Shaping a helical minibinder against an Arm DNA-binding domain

The surface covered by this binder ran from a set of strands across to a neighbouring helix. Leucine, isoleucine, valine and phenylalanine side chains gave it a broad hydrophobic stretch, with charged and polar residues alongside. It belonged to an Arm DNA-binding domain-containing protein from the Chryseobacterium group, and the sequence used may represent just one domain.

The target sequence was: MNKTFNLLFYVKKVKVNSVGEAPIYLRITIDGRISEVSTKRTVQPLKWNSIVQKVSGSSEEIKSLNFILKHLNRKFTEPIMN

The starting minibinder, with 77 residues and two helices facing the target, was: MSKKKEEEIEKLLKLMKEIMEPLFEALFKIEDKILKNEKKGGDKKEIEEALKEMEIIEKAMEPVFKKFIKKILKAAQ

Co-folded model of the target and the binder:
Amino acid sequence: MNKTFNLLFYVKKVKVNSVGEAPIYLRITIDGRISEVSTKRTVQPLKWNSIVQKVSGSSEEIKSLNFILKHLNRKFTEPIMN
Amino acid sequence: MSKKKEEEIEKLLKLMKEIMEPLFEALFKIEDKILKNEKKGGDKKEIEEALKEMEIIEKAMEPVFKKFIKKILKAAQ
């Protein structure tokens, strides 16, 4: 993996809303500089596993979200490595 | 790194964020519509059209993201 570039989906817990959900952000780190992009999608922070970047649960809504996040992460990091 | 290169990188990161955020929002709004439509017994044609819209947005996101990252990495050299 190129050390000058990294991506991380994470939940910004300080932005928990009135229904107990917080937004998922994409953190982009390039040569030590951090930029954060909101996906505008929210989840319950306690259900978020930051190590595997997944929401816990088995509902179709959760499965759909996890699939989209995994798909985008793969697409965003592919060929930038060359 | 020079101050001019840092300013260029910051400008590119800001532009990337401003373009990508609405695309994420659109993508997840369509996902939400698909899930709600399926709960209501799902009009197959409406779901199929929404899936095509999701694909169009995903196809737009990838090259936008990669173009900006490539430019930023080049500017950081």

All structures and outcomes here were computed rather than measured, with the effect of each mutation inferred from how a structure prediction rated the interface. In each round, a script mutated the binder that was the running best, and the variant was compared with it.

Round 1 made the mutation F65M in the binder's second helix, where Phe65 rested against target Phe5, Leu7, Ile28 and Phe76. The modelled interaction got stronger, and the variant became the running best. Met65 kept only Ile28 and Phe76, and binder Met20 and Phe24 lost touch with target Phe76. The contacts did not explain the gain, though a flexible side chain may have fitted more easily than a rigid ring.

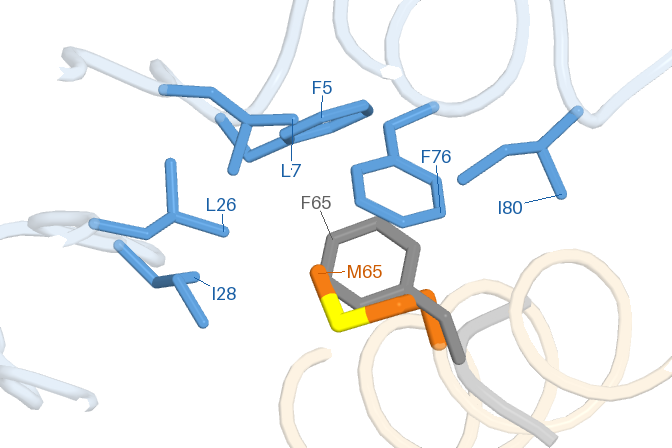
F65M is shown near target Phe5, Leu7, Ile28 and Phe76, with the old side chain gray, the new one orange and target residues blue. The close-ups each come from a single predicted structure, whose polar contacts are dashed; the text goes by what most predictions agree on, which may be fewer bonds.

Round 2 tried E31A/K70G. In the first helix, binder Glu31 formed a salt bridge with target Arg41, hydrogen-bonded to Ser64 and lay against Ile68, while binder Lys70 only grazed target Ile80. Predicted affinity was far lower, and the pair was dropped. Ala31 touched target Phe67 and Ile68 but had no polar links, and Gly70 made no lasting contact. Either the lost links or glycine's tendency to loosen a helix could have been responsible.

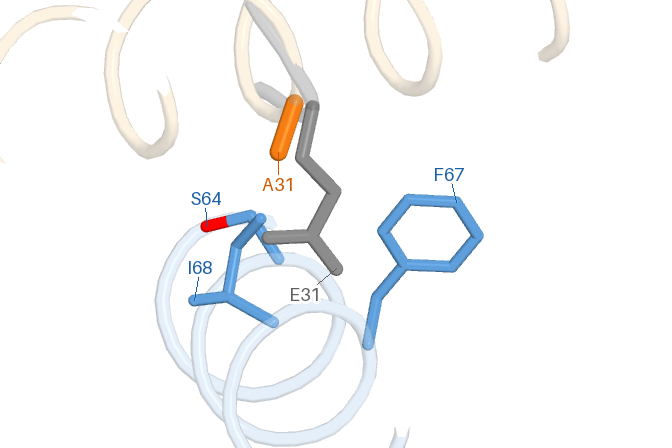
E31A is shown with target Ser64, Phe67 and Ile68, the old binder laid onto the new pose.

Round 3 introduced M16R/K17H in the first helix. Binder Met16 sat against target Ile28, and binder Lys17 touched target Val37 and hydrogen-bonded to the backbone of Glu36. The variant came out far behind in the prediction and was discarded. It could not be placed reliably on the target, so its contacts were unknown. A charge pushed against a hydrophobic strand was one plausible cause, but the histidine may also have mattered.

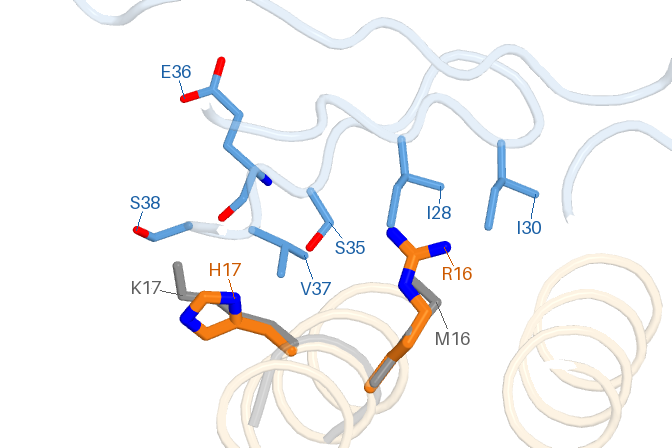
M16R/K17H is laid onto the earlier design's pose, near target Ile28, Ile30, Glu36 and Val37.

Round 4 changed two more first-helix neighbours with L27Y/F28Y. Binder Leu27 brushed target Ile68 and Leu72, while binder Phe28 nestled among target Thr39, Arg41, Leu65 and Ile68. The modelled interaction became much weaker, and the running best stood. No dependable binding arrangement emerged. Tyrosine's hydroxyl needs space and a hydrogen-bond partner, which either site may have lacked.

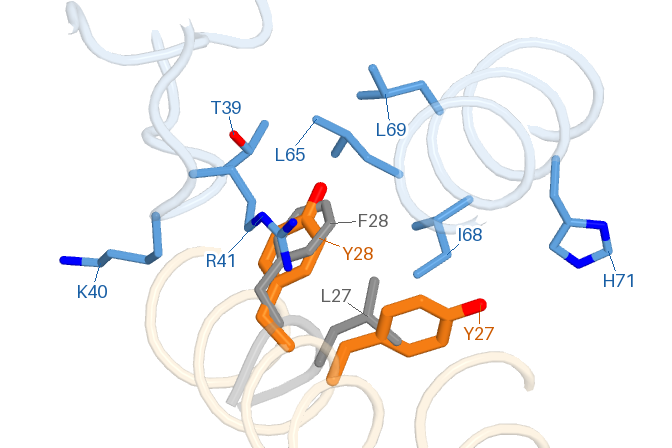
L27Y/F28Y appears beside target Thr39, Arg41, Leu65 and Ile68.

Round 5 brought E55Q/I69V to the second helix. Binder Glu55 had no persistent partner, whereas binder Ile69 lay on target Phe5, Ile30 and Ile80. Predicted affinity was higher, and both mutations were carried forward. Val69 kept the same partners. Binder Met16 now reached target Ile30, binder Met65 reached target Phe5, and binder Leu13 gained a backbone hydrogen bond to target Ser35. The smaller valine may have let the helices settle closer, although neither mutation was tested alone.

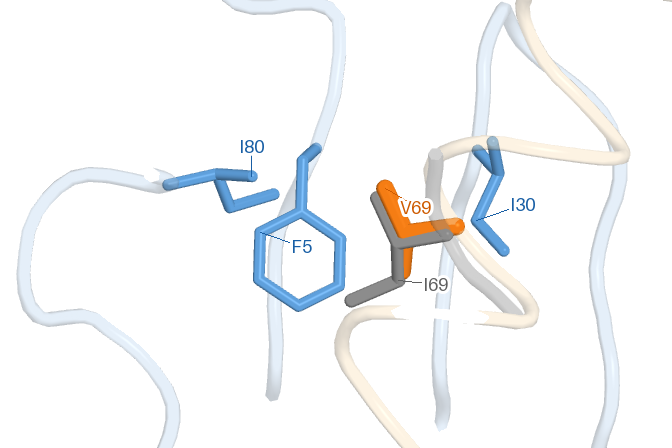
I69V is shown among target Phe5, Ile30 and Ile80.

Round 6 tested K59D, at a second-helix lysine with no regular contact on the target. The prediction was essentially unchanged, so the mutation was not kept. Asp59 formed a salt bridge with target Lys75. Exposed charges are already well served by water, which may be why pairing them brought no clear benefit.

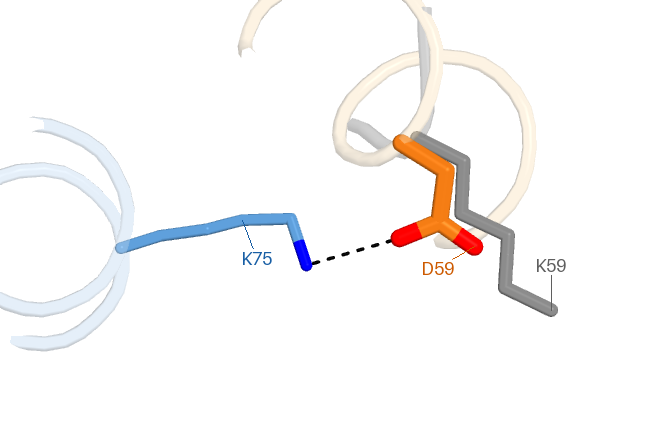
K59D is drawn with target Lys75.

Round 7 made E58M next door, where binder Glu58 hydrogen-bonded to target His71. Predicted affinity stayed about level, and the running best was retained. Met58 lay against target His71 and Leu72, while binder Lys66 picked up target Phe76 and hydrogen bonds to the backbone of Lys75 and Glu78. Exchanging the polar contact for these appeared to be a roughly even trade.

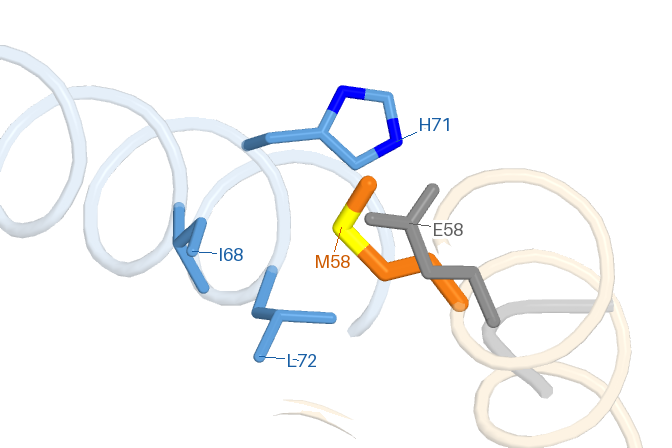
E58M appears with target Ile68, His71 and Leu72.

Round 8 applied F28Y alone, adding a hydroxyl to the binder ring that touched target Thr39, Arg41, Leu65 and Ile68. This fell far behind in the prediction and was set aside. Of those partners, Tyr28 kept only Arg41. The site seemed unable to accommodate the hydroxyl while preserving its hydrophobic packing, which could also account for much of the result in round 4.

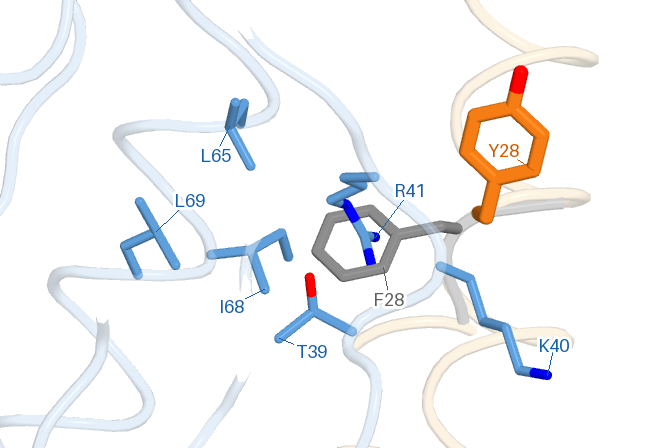
F28Y is shown with target Thr39, Arg41, Leu65 and Ile68.

Round 9 reversed a second-helix charge with E62R. Binder Glu62 had been sitting near the similarly negative target Glu78. The modelled interaction got far weaker, and the glutamate stayed. Arg62 made a salt bridge with target Glu78 and a hydrogen bond to the backbone of Pro79. Distant contacts shifted too, with binder Lys17 losing its bond to the backbone of target Glu36. The attractive local chemistry left the large setback unexplained.

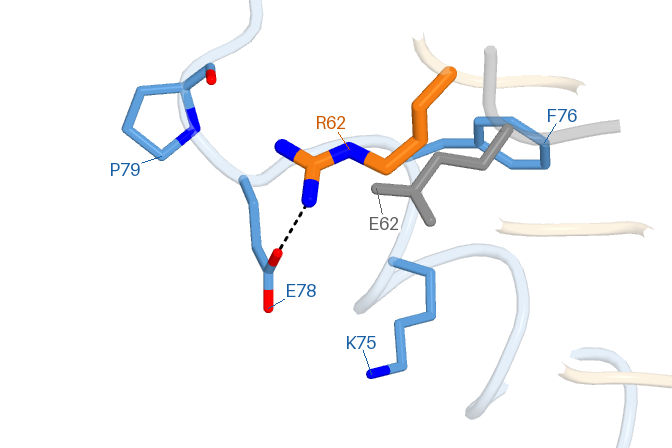
E62R is drawn beside target Lys75, Phe76, Glu78 and Pro79.

Round 10 tried L73T near the end of the second helix, where binder Leu73 leaned on target Ile30. Predicted affinity dropped sharply, and the mutation was rejected. Thr73 only skimmed target Ile30 and Asp31, and the first helix lost contacts with target Glu36 and Ser38. Threonine was probably too short and polar to cover Ile30 as leucine had.

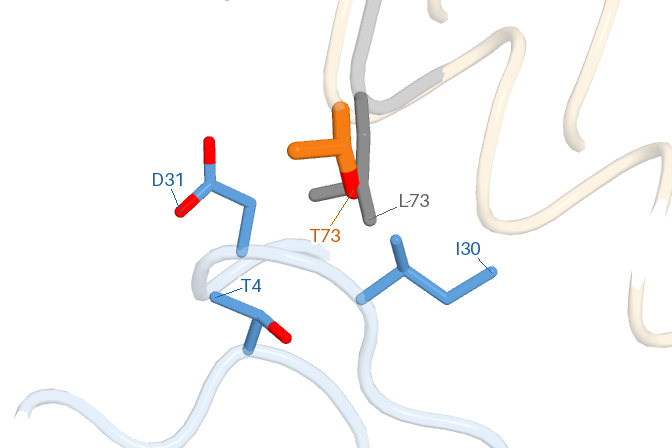
L73T appears near target Thr4, Ile30 and Asp31.

Round 11 combined K59D/L73W, replacing the binder's unengaged Lys59 and the leucine on target Ile30. The pair came out far behind in the prediction and went no further. Asp59 again paired with target Lys75. Trp73 left Ile30 for target Lys3, Thr4, Ile80 and Met81, hydrogen-bonding to the Thr4 backbone, while binder Leu13 and Met16 lost target Ser35 and Ile28 respectively. Since K59D alone had been neutral, the bulky tryptophan was the likelier cause.

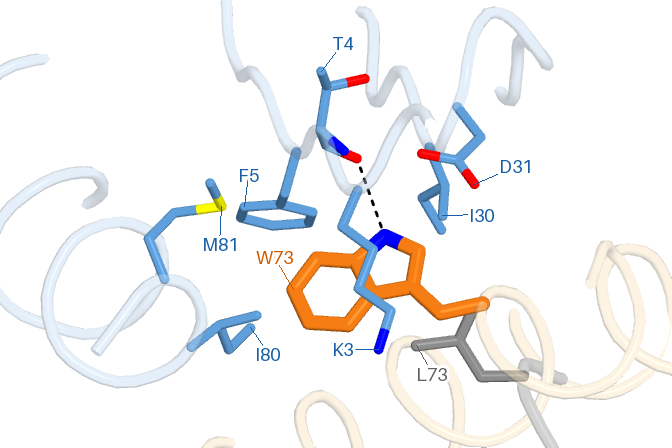
L73W is shown with target Lys3, Thr4, Ile30, Ile80 and Met81.

Round 12 made M1L/L73W. Binder Met1, in the opening loop, had no stable partner, and binder Leu73 touched target Ile30. The modelled interaction was much weaker, leaving the running best in place. Leu1 made glancing contact with target Arg33, and Trp73 took the same partners as before. Binder Leu13 again lost target Ser35, and binder Lys17 lost target Val37, suggesting that tryptophan disturbed the seating of the first helix.

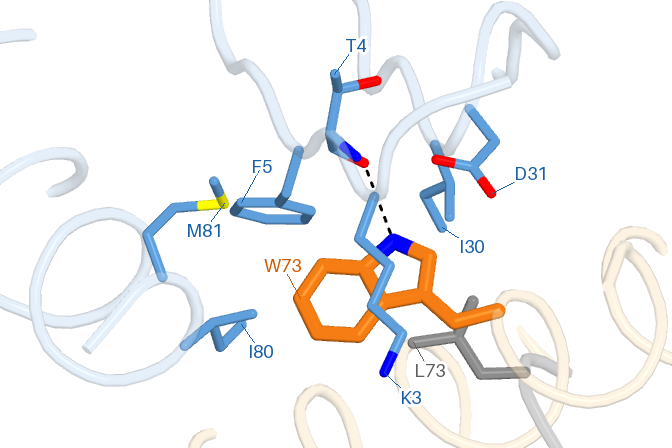
L73W, from M1L/L73W, appears among target Lys3, Thr4, Ile30, Ile80 and Met81.

Round 13 tested K66A/L73W. Binder Lys66 lightly touched target Lys75, Glu78, Pro79 and Ile80, and binder Leu73 still lay on target Ile30. Predicted affinity was far lower, and neither mutation was kept. Ala66 just reached Ile80, Trp73 repeated its move away from Ile30, and binder Phe24 lost target Phe9 and Thr39. Similar results with three different companion mutations pointed to tryptophan as the shared problem.

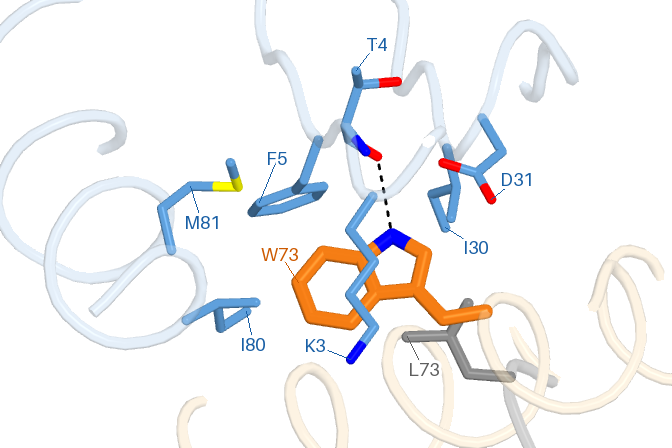
L73W, from K66A/L73W, is drawn with target Lys3, Thr4, Ile30, Ile80 and Met81.

Round 14 paired M16R/E31A. Binder Met16 covered target Ile28 and Ile30, while binder Glu31 engaged target Arg41, Ser64, Ile68 and the backbone of Leu65. In the prediction this variant landed far behind, and it was abandoned. It had no trustworthy placement from which to read contacts. Removing both hydrophobic packing and a polar anchor was a plausible explanation, but neither mutation was ever isolated.

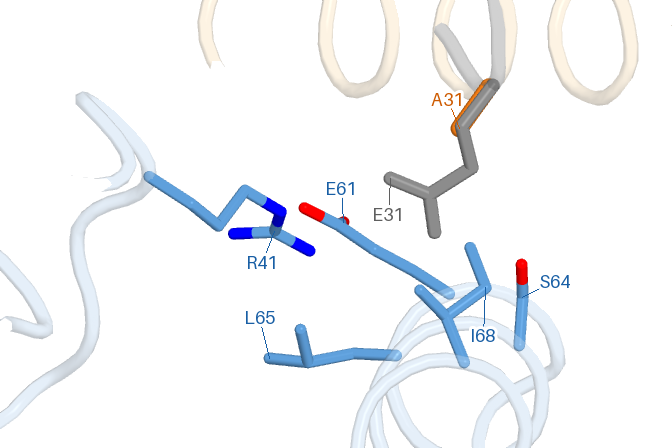
E31A is laid onto the earlier design's pose, beside target Arg41, Ser64, Leu65 and Ile68.

Round 15 introduced E58M/P63A in the second helix. Binder Glu58 held its hydrogen bond to target His71, and binder Pro63 made no sustained target contact. The modelled interaction got stronger, and both mutations joined the running best. Met58 rested on target His71 and Leu72, while Ala63 stayed off the target. Binder Leu35 gained target Ser64, binder Glu62 gained target Phe76, and binder Lys39 formed a salt bridge with target Glu61. Because E58M alone had made little difference, replacing the proline seemed to matter, by itself or together with the methionine. Proline interrupts helical hydrogen bonding, so alanine may have allowed a more regular helix.

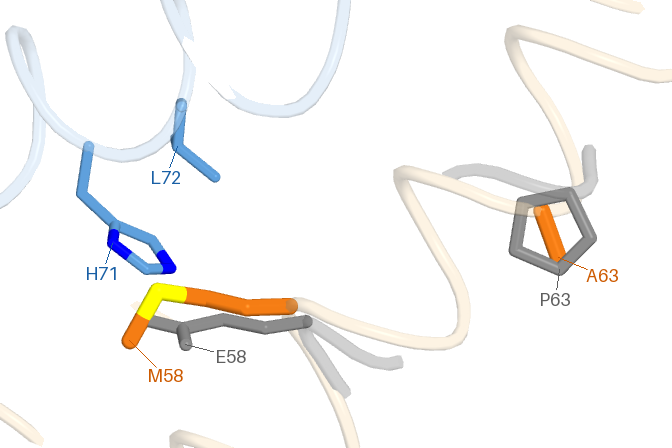
E58M/P63A is shown with target His71 and Leu72.

Round 16 tried L35I/K70R. Binder Leu35, in the first helix, lay across target Glu60, Glu61 and Ser64, and binder Lys70 grazed target Asn82. Predicted affinity was lower, so the pair was dropped. Ile35 kept only Glu61, Arg70 found no lasting partner, and the bridge from binder Lys39 to target Glu61 disappeared. Isoleucine branches nearer the backbone and may have fitted less well, though the arginine could have contributed.

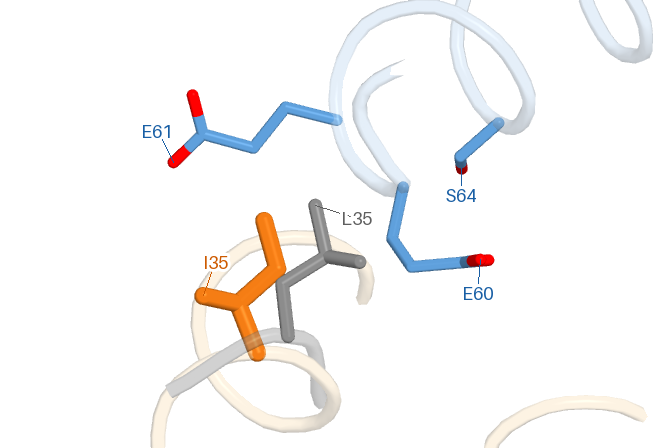
L35I appears beside target Glu60, Glu61 and Ser64.

Round 17 made E31F/L73F. Binder Glu31 had polar links to target Arg41, Ser64 and the Leu65 backbone and touched Ile68, while binder Leu73 met target Lys3 and Ile30. The variant came out behind in the prediction and was not adopted. Phe31 pressed against target Arg41, Glu61, Ser64, Leu65 and Ile68, and binder Asp32 took over the bridge to Arg41. Phe73 kept the leucine's partners and added target Asp31. The extra packing may not have repaid the lost hydrogen bonds, but the two mutations could not be separated.

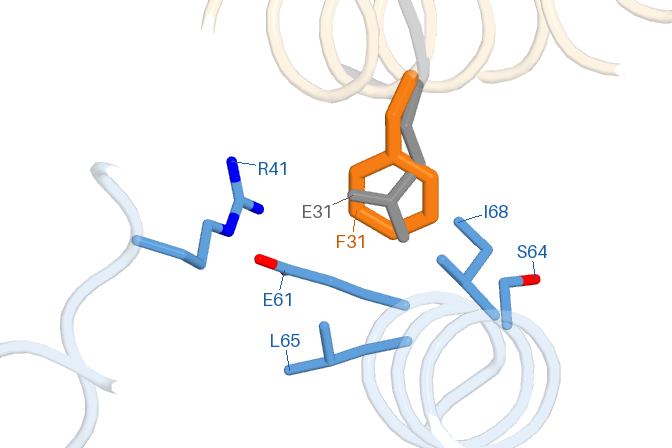
E31F is drawn among target Arg41, Glu61, Ser64, Leu65 and Ile68.

The best design overall came from round 15 and carried E55Q/E58M/P63A/F65M/I69V. Its predicted affinity was far higher than that of the starting design, and its interface was modelled with confidence.

Its sequence was: MSKKKEEEIEKLLKLMKEIMEPLFEALFKIEDKILKNEKKGGDKKEIEEALKEMQIIMKAMEAVMKKFVKKILKAAQ

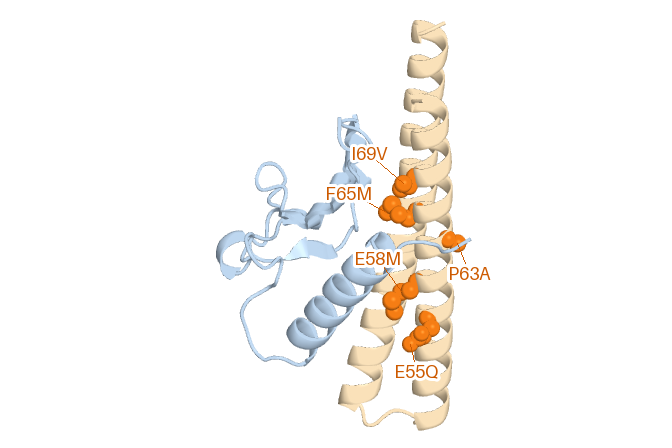
The whole final complex is shown with the target pale blue, the binder pale orange and the side chains that differ from the start as orange spheres.

Taken together, the predictions favored closely fitted hydrophobic side chains flanked by polar anchors. On the first helix, binder Met16 covered target Ile28 and Ile30, binder Phe24 spanned the target's strands and helix, and binder position 28 preferred phenylalanine to tyrosine against target Leu65 and Ile68. Binder Glu31 supplied an acidic partner for target Arg41 and Ser64, with leucine retained at binder position 35. The evidence at positions 16, 31 and 35 came only from paired mutations, and Phe24 was never varied.

On the second helix, the predictions favored a flexible methionine at 65 against target Ile28 and Phe76, and a medium-sized aliphatic leucine at 73 against target Ile30. A compact valine at 69, methionine at 58 and helix-friendly alanine at 63 were favored as parts of pairs. The choices to avoid were tyrosine at 28, arginine at 62, threonine or tryptophan at 73 and, less certainly, arginine at 16 or removal of the acid at 31. A new salt bridge was not enough by itself, and the designs that advanced in the prediction were those that kept both helices seated on the target's hydrophobic surface.